# Tuning a minibinder against 7-cyano-7-deazaguanine reductase

The target is NADPH-dependent 7-cyano-7-deazaguanine reductase from a Chloroflexia bacterium, an enzyme of the pathway that makes the modified tRNA nucleoside queuosine.

Target sequence: MGGSYGTEAVAAAADPASWEIWPAPEGRHEALYQHFPEFTCLCPRSGYPDFAAVHLVTVPDRKVVELKHLKLWLNGFRDRRVSHEAATVEILDTLAAALDPHYAFVLMEYTPRGNLTTFPMVEHLRPRAAALTGDDPLLLALANARHVKHRLVDRALDRVRP

The binder is an 86-residue minibinder that starts as: RRLFIIDYDDEIGVLFVFFVFPEPGTSRAKVRLKAYSDDAEKAEAAARRYLRRFGGRLGPVAPSPDGRAVVVVDMDVDAEDFYRRR

Co-folded model of the target and the binder:
Amino acid sequence: MGGSYGTEAVAAAADPASWEIWPAPEGRHEALYQHFPEFTCLCPRSGYPDFAAVHLVTVPDRKVVELKHLKLWLNGFRDRRVSHEAATVEILDTLAAALDPHYAFVLMEYTPRGNLTTFPMVEHLRPRAAALTGDDPLLLALANARHVKHRLVDRALDRVRP
Amino acid sequence: RRLFIIDYDDEIGVLFVFFVFPEPGTSRAKVRLKAYSDDAEKAEAAARRYLRRFGGRLGPVAPSPDGRAVVVVDMDVDAEDFYRRR
């Protein structure tokens, strides 16, 4: 009877509607960083594999996705013809639709192709979170998330400096 | 949502930073390109290539804090066409 976890989890996680979603702790606001180093998709022009590391930064509201389901869904891109930018936007839009976070940021660290290195990234801030002022505890979590984002962007820039 | 893209072309030595602002309800986006090079002529040439391809407004060659020259182009584009052709 053993061994079905991986196979069933892959099938279940291929569709975000089937994700295992847990409630985030109420009254506590936290920034989450998740790193997926082995993303693969197909070049829309050539069909050859593209490779990337995916960096996700979120501030959850009510919903957090189980990490292995998220990983399995990302692995599903390996058979998809999709541009670097379109994959980045699709990952963010899917997370936003499924989890409705206060904040989300996706950075795709694509392996260079020939002489070009490309790091598309996309950021989403929920309008209600954008309007916050004063000393709301959510503001600290948002500041922490943006600090992580800035560190990721700086690292990406350092990788392309001579 | 905001999209931005870091491209580095090591053949010509130009770093491109694109800030992409999609317009809601349309296929259009406003794009600001910053083209950086330690060779001002290369930064300007790279920026002018985008200006010729997509139209828009070219800014002057300026210094940047890390010693590279930077040239800005502001463009108004169809977003998917821009991703395909840039």
């Amino acid at each position: 009877m053993g061994g079905s976890y991986g196979t069933e989890a892959v099938a279940a996680a291929a569709d975000p509607a089937s994700w295992e979603i847990w409630p985030a702790p109420e009254g506590r606001h936290e920034a989450l960083y998740q790193h997926f180093p082995e993303f693969t998709c197909l070049c829309p022009r050539s069909g050859y594999p593209d490779f990337a590391a995916v960096h996700l930064v979120t501030v959850p509201d009510r919903k957090v996705v189980e990490l292995k389901h998220l990983k399995l869904w990302l692995n599903g891109f390996r058979d998809r013809r999709v541009s670097h930018e379109a994959a980045t936007v699709e990952i963010l839009d899917t997370l936003a639709a499924a989890l409705d976070p206060h904040y989300a940021f996706v950075l795709m660290e694509y392996t260079p192709r020939g002489n070009l290195t490309t790091f598309p990234m996309v950021e989403h801030l929920r309008p209600r979170a954008a309007a916050l002022t004063g000393d709301d505890p959510l503001l600290l979590a948002l500041a922490n998330a943006r600090h992580v984002k800035h560190r990721l962007v700086d690292r990406a820039l350092d990788r392309v400096r001579p | 949502r905001r999209l931005f893209i870091i491209d580095y072309d090591d053949e010509i030595g130009v770093l491109f930073v694109f800030f992409v602002f999609p317009e809601p309800g349309t296929s259009r986006a406003k794009v600001r390109l910053k083209a950086y090079s330690d060779d001002a002529e290369k930064a300007e040439a790279a920026a002018r290539r985008y200006l010729r391809r997509f139209g828009g407004r070219l800014g002057p060659v300026a210094p940047s804090p890390d010693g590279r020259a930077v040239v800005v182009v502001d463009m108004d584009v169809d977003a998917e066409d821009f991703y395909r052709r840039r």

The site centers on a target β-strand running from Leu116 to His124, with Asn115 in the loop just before it. Two target helices lie nearby, one carrying Glu85, Val89 and Asp93, the other Ala156, Leu157 and Val160. The binder lays its first strand alongside the target's, pairing through the backbone of binder residues Phe4, Ile6 and Tyr8.

Every structure and every change in binding described here is a computational prediction, unconfirmed by measurement. Each design is built on the running best, initially the starting sequence, and compared with it.

1. L15F puts an aromatic ring on the binder's second strand, where Leu15 only grazes target Val160. Adding L15F should make binding much weaker. The design cannot be placed on the target with any confidence, so there are no new contacts to read. Perhaps the rigid ring is too bulky for this spot, and the starting sequence remains the running best.

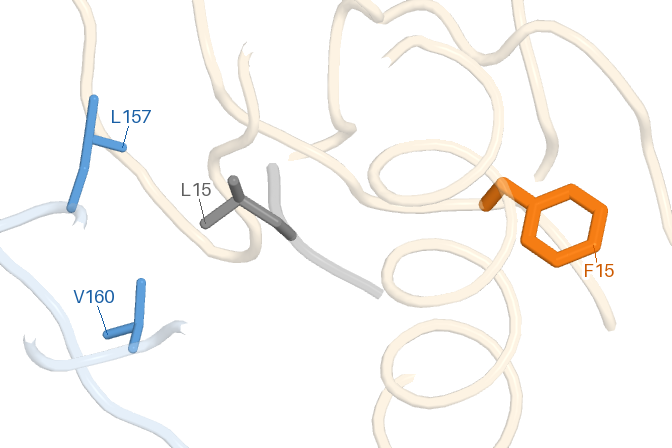
L15F laid onto the earlier design's pose near target Leu157 and Val160, with the old side chain in gray, the new one in orange and target residues in blue. These views use one predicted model apiece and draw its polar contacts as dashes; a bond that most other predictions lack is treated as absent in the text.

2. I6L changes the shape of a side chain on the binder's first strand. Ile6 shares a backbone hydrogen bond with target Phe119 and rests against target Met121 and Leu157. The substitution is predicted to improve binding, and it is carried forward. Leu6 keeps those contacts and adds packing against target Phe119 and Ala156, while binder Leu3 and Leu15 settle against target Glu85 and Val160, respectively. Leucine branches farther from the backbone than isoleucine, which probably helps it fill this hydrophobic patch.

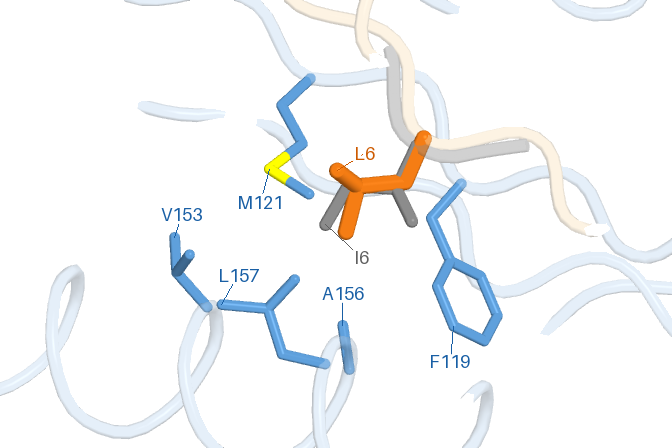
I6L among target Phe119, Met121, Val153, Ala156 and Leu157.

3. L6Y, Y8Q and Y83H come together. Binder Leu6 occupies the hydrophobic patch, Tyr8 pairs with the backbone of target Thr117 and leans on target Val160 and Pro162, and Tyr83, on the binder's second helix, touches target Glu85. Predicted binding deteriorates sharply versus the running best, and no reliable bound arrangement emerges. Tyrosine may crowd the patch, and glutamine offers less nonpolar surface than the ring it replaces, but the effects cannot be separated.

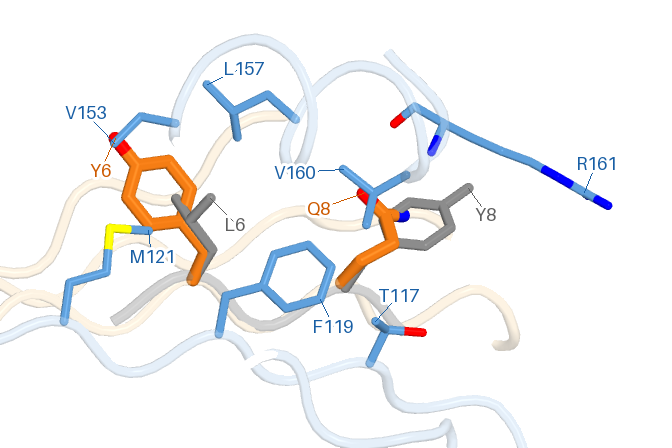
L6Y and Y8Q with target residues including Thr117, Phe119, Met121, Leu157 and Val160.

4. L3K introduces a positive charge at the start of the binder's first strand, where Leu3 lies against target Glu85 and Val89. After L3K, the binder is expected to hold on far more loosely than the running best does. Its position on the target becomes uncertain. Lysine might seem a natural partner for the nearby glutamate, but the surroundings are largely nonpolar, and partly burying a charge may cost more than a salt bridge could repay.

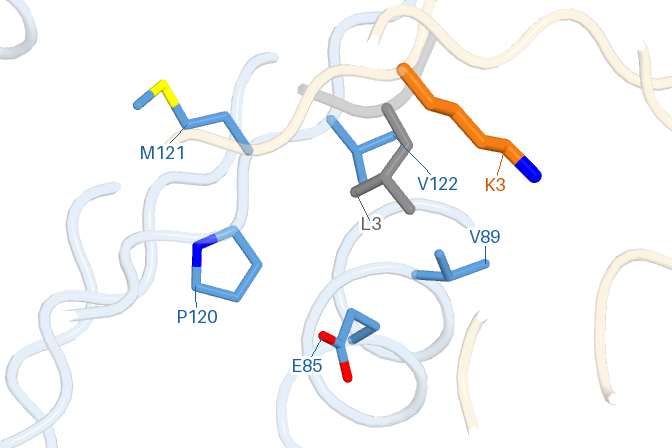
L3K beside target Glu85, Val89, Pro120, Met121 and Val122.

5. Y8T shrinks binder Tyr8, which bonds to the backbone of target Thr117 and covers target Val160 and Pro162. With Y8T applied, binding is predicted to be reduced, and the modelled complex is too uncertain to interpret. Threonine generally suits β-strands, so the likelier problem is reach: it is probably too short to cover the end of the target helix as the ring does.

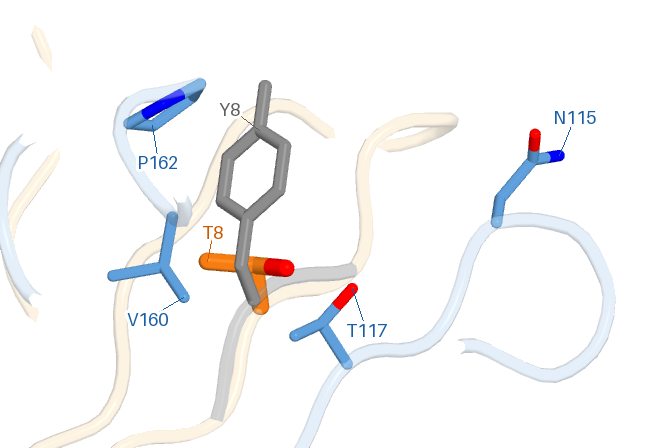
Y8T near target Asn115, Thr117, Val160 and Pro162.

6. L3Y enlarges binder Leu3, the neighbor of target Glu85 and Val89. The prediction is that L3Y is a setback. Tyr3 keeps both neighbors and also reaches target Pro120, Met121 and Val122, while binder Arg1 and Phe4 pick up target His124 and Phe105. However, packing is lost between binder Arg1, Leu6 and Leu15 and their respective target partners Asp93, Ala156 and Val160. The ring may win its extra contacts by nudging the rest of the binder out of place.

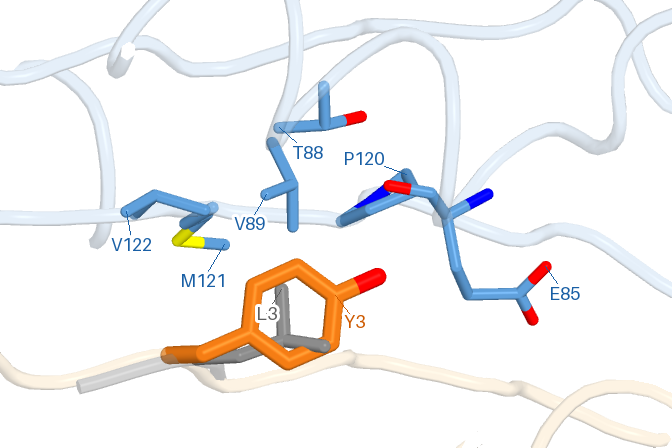
L3Y with target Glu85, Thr88, Val89 and Pro120 through Val122.

7. R2N replaces Arg2, in the binder's opening loop, which makes a backbone hydrogen bond with target Glu123. Adding R2N is expected to make binding tighter, and this design becomes the running best. Asn2 itself only brushes target Met121, Val122 and Glu123. Binder Arg1 now hydrogen bonds to and rests on target His124, though it stops packing against target Asp93, and binder Leu3 loses target Val89. The benefit may be indirect, through a repositioned Arg1, but the contacts do not settle it.

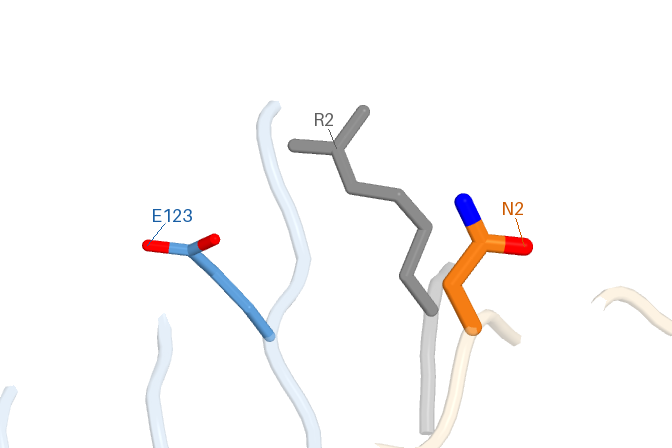
R2N next to target Glu123.

8. F4L, Y8H and Y83N reduce the size of three binder aromatics. Phe4 pairs with and lies against target Met121, Tyr8 engages target Thr117 and Val160, and Tyr83 meets target Glu85. The combination severely impairs predicted binding and leaves no dependable picture of the complex. Lost packing surface is a plausible cause, although no single substitution can be blamed.

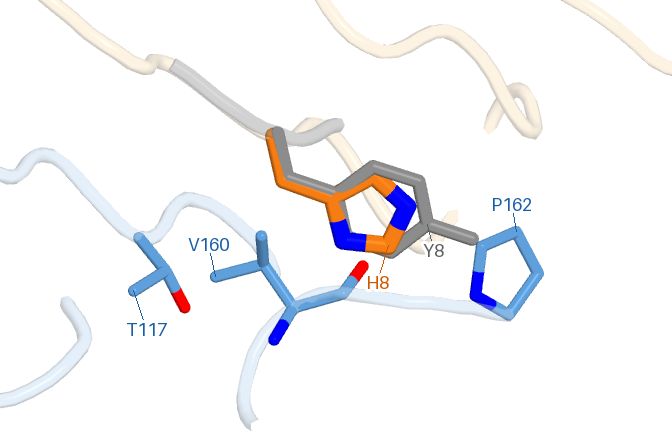
Y8H near target Thr117, Val160 and Pro162.

9. L3V, D9P and Y83F alter both ends of the binder's first strand and its second helix. Leu3 contacts target Glu85 and Thr88, Asp9 contacts target Leu116, and Tyr83 also sits on target Glu85. Computed binding falls far below that of the running best, with no convincing placement on the target. Proline is a natural suspect, since it lacks a backbone NH and tends to disrupt strands, but the shorter valine or the missing tyrosine hydroxyl could also matter.

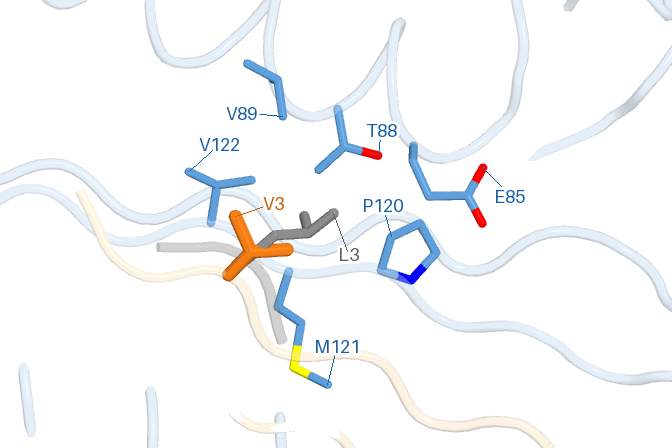
L3V among target Glu85, Thr88, Val89 and Pro120 through Val122.

10. N2D, L6K and R85Q each change a charge on the binder. Asn2 skims target Met121 through Glu123, Leu6 nestles among target Phe119, Met121, Ala156 and Leu157, and binder Arg85 has no lasting target contact. After these substitutions, the binder is predicted to grip much more loosely. Its bound position is unresolved. Lysine in the hydrophobic patch looks the likeliest cause, though aspartate near target Glu123 could add repulsion.

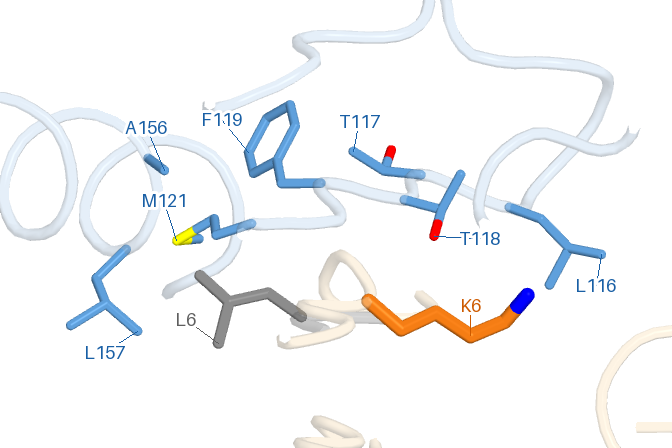
L6K laid onto the earlier design's pose, with target residues including Phe119, Met121, Ala156 and Leu157.

11. D9L, D10L and R85Y trade charged binder residues for more hydrophobic ones. Asp9 touches target Leu116, Asp10 in the following loop rests on target Asn115 and bonds to its backbone, and binder Arg85 has no regular partner on the target. With these applied, modelled binding is greatly reduced, and no trustworthy complex results. Aspartate often suits tight turns, so the leucines may distort this loop, though there are no contacts to confirm that.

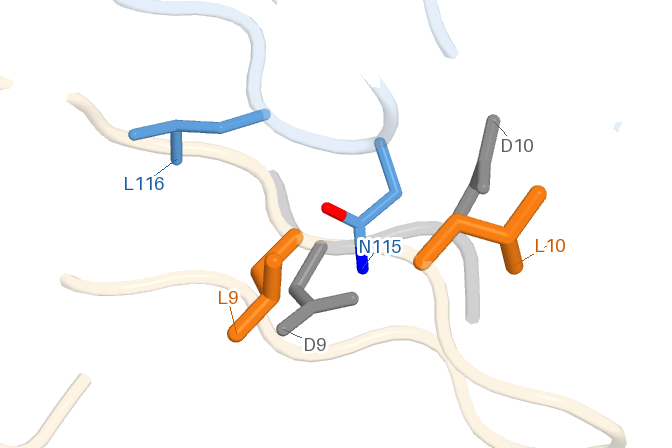
D9L and D10L beside target Asn115 and Leu116.

12. D7E, D10R and E41A replace three acidic binder residues. Asp7, on the first strand, hydrogen bonds to target Thr118, Asp10 pairs with target Asn115, and Glu41, on the first helix, makes no consistent target contact. By prediction, this is a large improvement, and all three are carried forward. Glu7 keeps the hydrogen bond and adds packing against target Leu116 and Thr118, Arg10 preserves the Asn115 contacts, and Ala41 stays uninvolved. A close approach between two positive charges, binder Arg68 and target Arg161, also disappears. Longer reach at position 7 and less repulsion may both help, but this design alone cannot divide the credit.

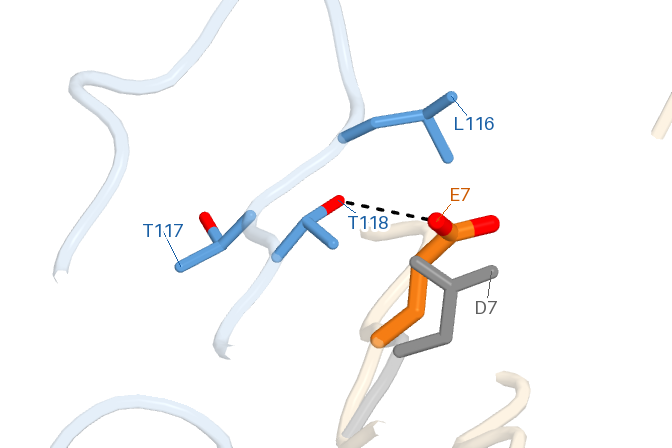
D7E alongside target Leu116, Thr117 and Thr118.

13. I5M lengthens binder Ile5, which sits on the first strand against target Glu85 and Pro120. Adding I5M is expected to make binding weaker. Met5 retains both contacts and reaches target Thr118, while target Val122 switches partners from binder Arg1 to Leu3. These contacts do not explain the loss. One possibility is that β-branched isoleucine steadies the strand better than flexible methionine does.

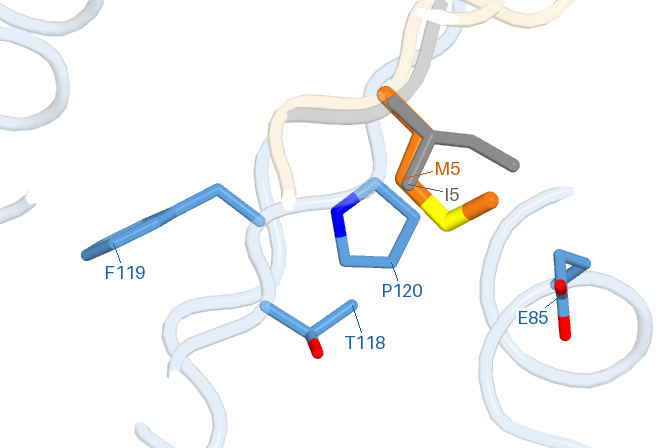
I5M with target Glu85, Thr118, Phe119 and Pro120.

14. L15S, V17E and F18I rework the binder's second strand. Leu15 leans on target Val160, while Val17 and Phe18 make no persistent contact with the target. The set improves predicted binding and becomes the running best. Ser15 hydrogen bonds to the backbone of target Val160, Glu17 just reaches target Leu157, and Ile18 stays out of the interface. Binder Leu6 now extends to target Val160, and binder Leu3 takes over target Val122 from Arg1. The new bond and packing may outweigh the renewed proximity of binder Arg68 to target Arg161, although no substitution is tested alone.

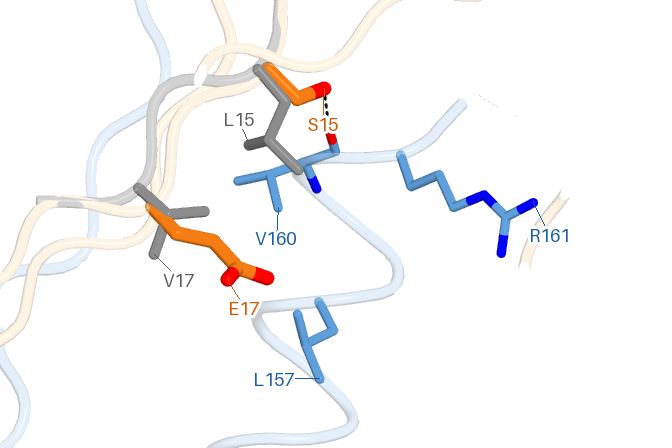
L15S and V17E near target Leu157, Val160 and Arg161.

15. E7L removes the charge from binder Glu7, which lies across target Leu116 and Thr118 and hydrogen bonds to the latter. Predicted binding deteriorates steeply versus the running best. Leu7 still touches both residues, but the hydrogen bond is gone. Binder Arg84 also loses target Arg45, and target Val122 passes from binder Leu3 back to Arg1. Packing alone seems insufficient here, probably because the threonine hydroxyl needs a polar partner.

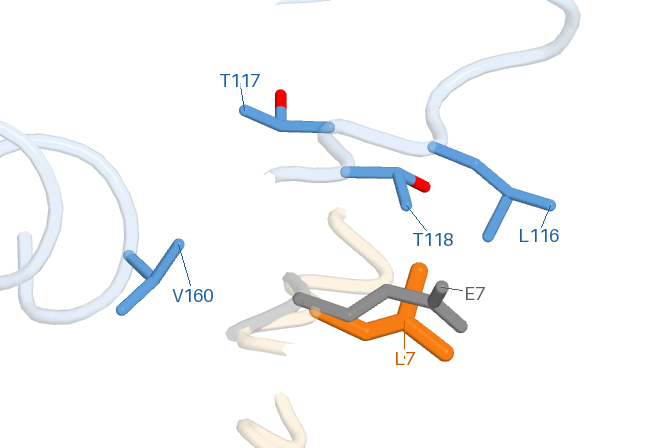
E7L with target Leu116, Thr117, Thr118 and Val160.

16. N2S, R10Y and Y83N touch separate parts of the binder. Asn2 lightly contacts target Met121 and Val122, Arg10 holds target Asn115 through hydrogen bonding and packing, and Tyr83 rests on target Glu85. After these changes, the modelled binder holds on far more loosely than the running best does. Tyr10 keeps the backbone pairing, gains packing with target Leu116 and Thr117, and swaps the additional hydrogen bond to Asn115 for one to Thr117. Ser2 remains peripheral and Asn83 still meets target Glu85. Binder Arg84 loses target Arg45, and binder Arg1 replaces Leu3 at target Val122. This mix of gains and losses does not readily explain so large a drop.

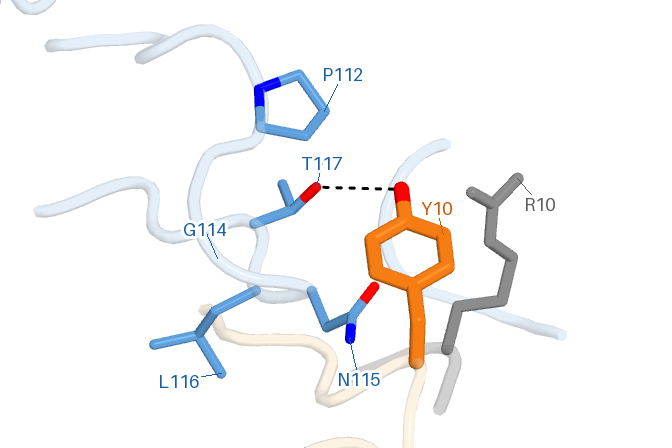
R10Y near target Pro112 and Gly114 through Thr117.

17. E7D shortens binder Glu7 by one methylene, where it spans target Leu116 and Thr118 and bonds to the threonine. With E7D applied, binding is predicted to be reduced. Asp7 keeps the hydrogen bond but loses the packing. Binder Arg86 gains a bond to target Thr118, and target Val122 again moves from binder Leu3 to Arg1. This reversal isolates position 7, suggesting that glutamate's length contributes to the gain in design 12.

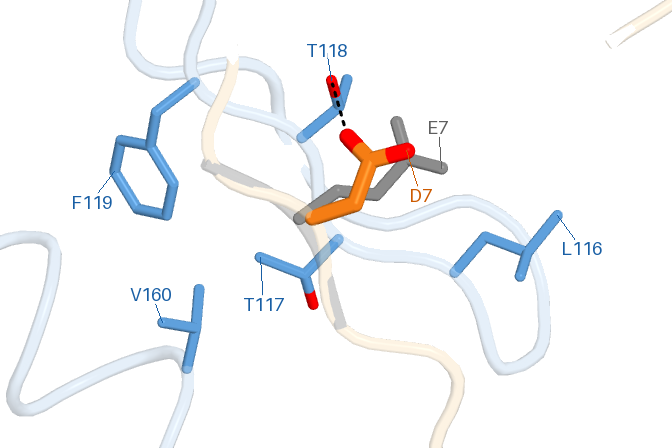
E7D beside target Leu116 through Phe119 and Val160.

The best design overall is design 14, which carries R2N, I6L, D7E, D10R, L15S, V17E, F18I and E41A. It is predicted to bind far better than the start, and its interface is modelled with confidence.

Final sequence: RNLFILEYDREIGVSFEIFVFPEPGTSRAKVRLKAYSDDAAKAEAAARRYLRRFGGRLGPVAPSPDGRAVVVVDMDVDAEDFYRRR

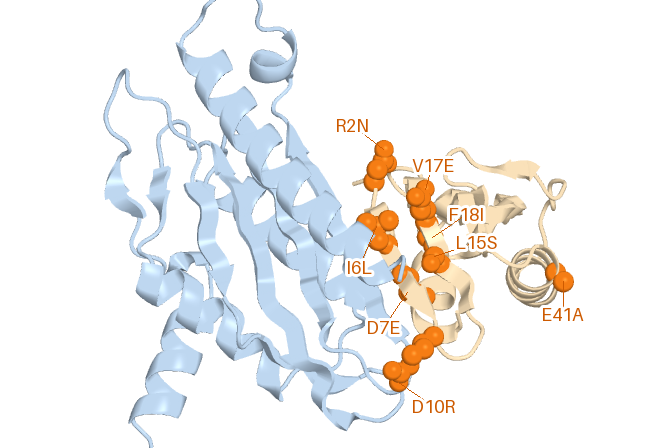
The whole final complex, with the target in pale blue, the binder in pale orange and side chains that differ from the start as orange spheres.

The predictions favor a binder that pairs a strand with the target's, joining the backbone of binder positions 4, 6, 8 and 10 to target Met121, Phe119, Thr117 and Asn115. Along that strand, they favor leucine at position 3 over lysine or tyrosine, isoleucine at 5 over methionine, and leucine at 6 for the patch around target Met121 and Leu157. Position 7 does best with glutamate, which both packs and hydrogen bonds to target Thr118, and position 8 with a tyrosine that reaches target Val160 and Pro162.

Around this core, the predictions favor asparagine over arginine at binder position 2. Binder Arg10 and Ser15 supply hydrogen bonds, although their support comes only from combined substitutions. The best design also has salt bridges from binder Arg1, Asp66 and Arg86 to target Asp93, Arg161 and Glu85, respectively, and retains binder Phe4 and Tyr83.

The computed results argue against phenylalanine at binder position 15, a purely nonpolar side chain at 7 and a short one at 8. With less certainty, because these changes come in groups, they also disfavor charge or extra bulk at 6, proline at 9, leucines at 9 and 10, and replacing binder Tyr83. Extra contacts alone are a poor guide, since tyrosine at 3 and methionine at 5 both touch more of the target and both weaken predicted binding.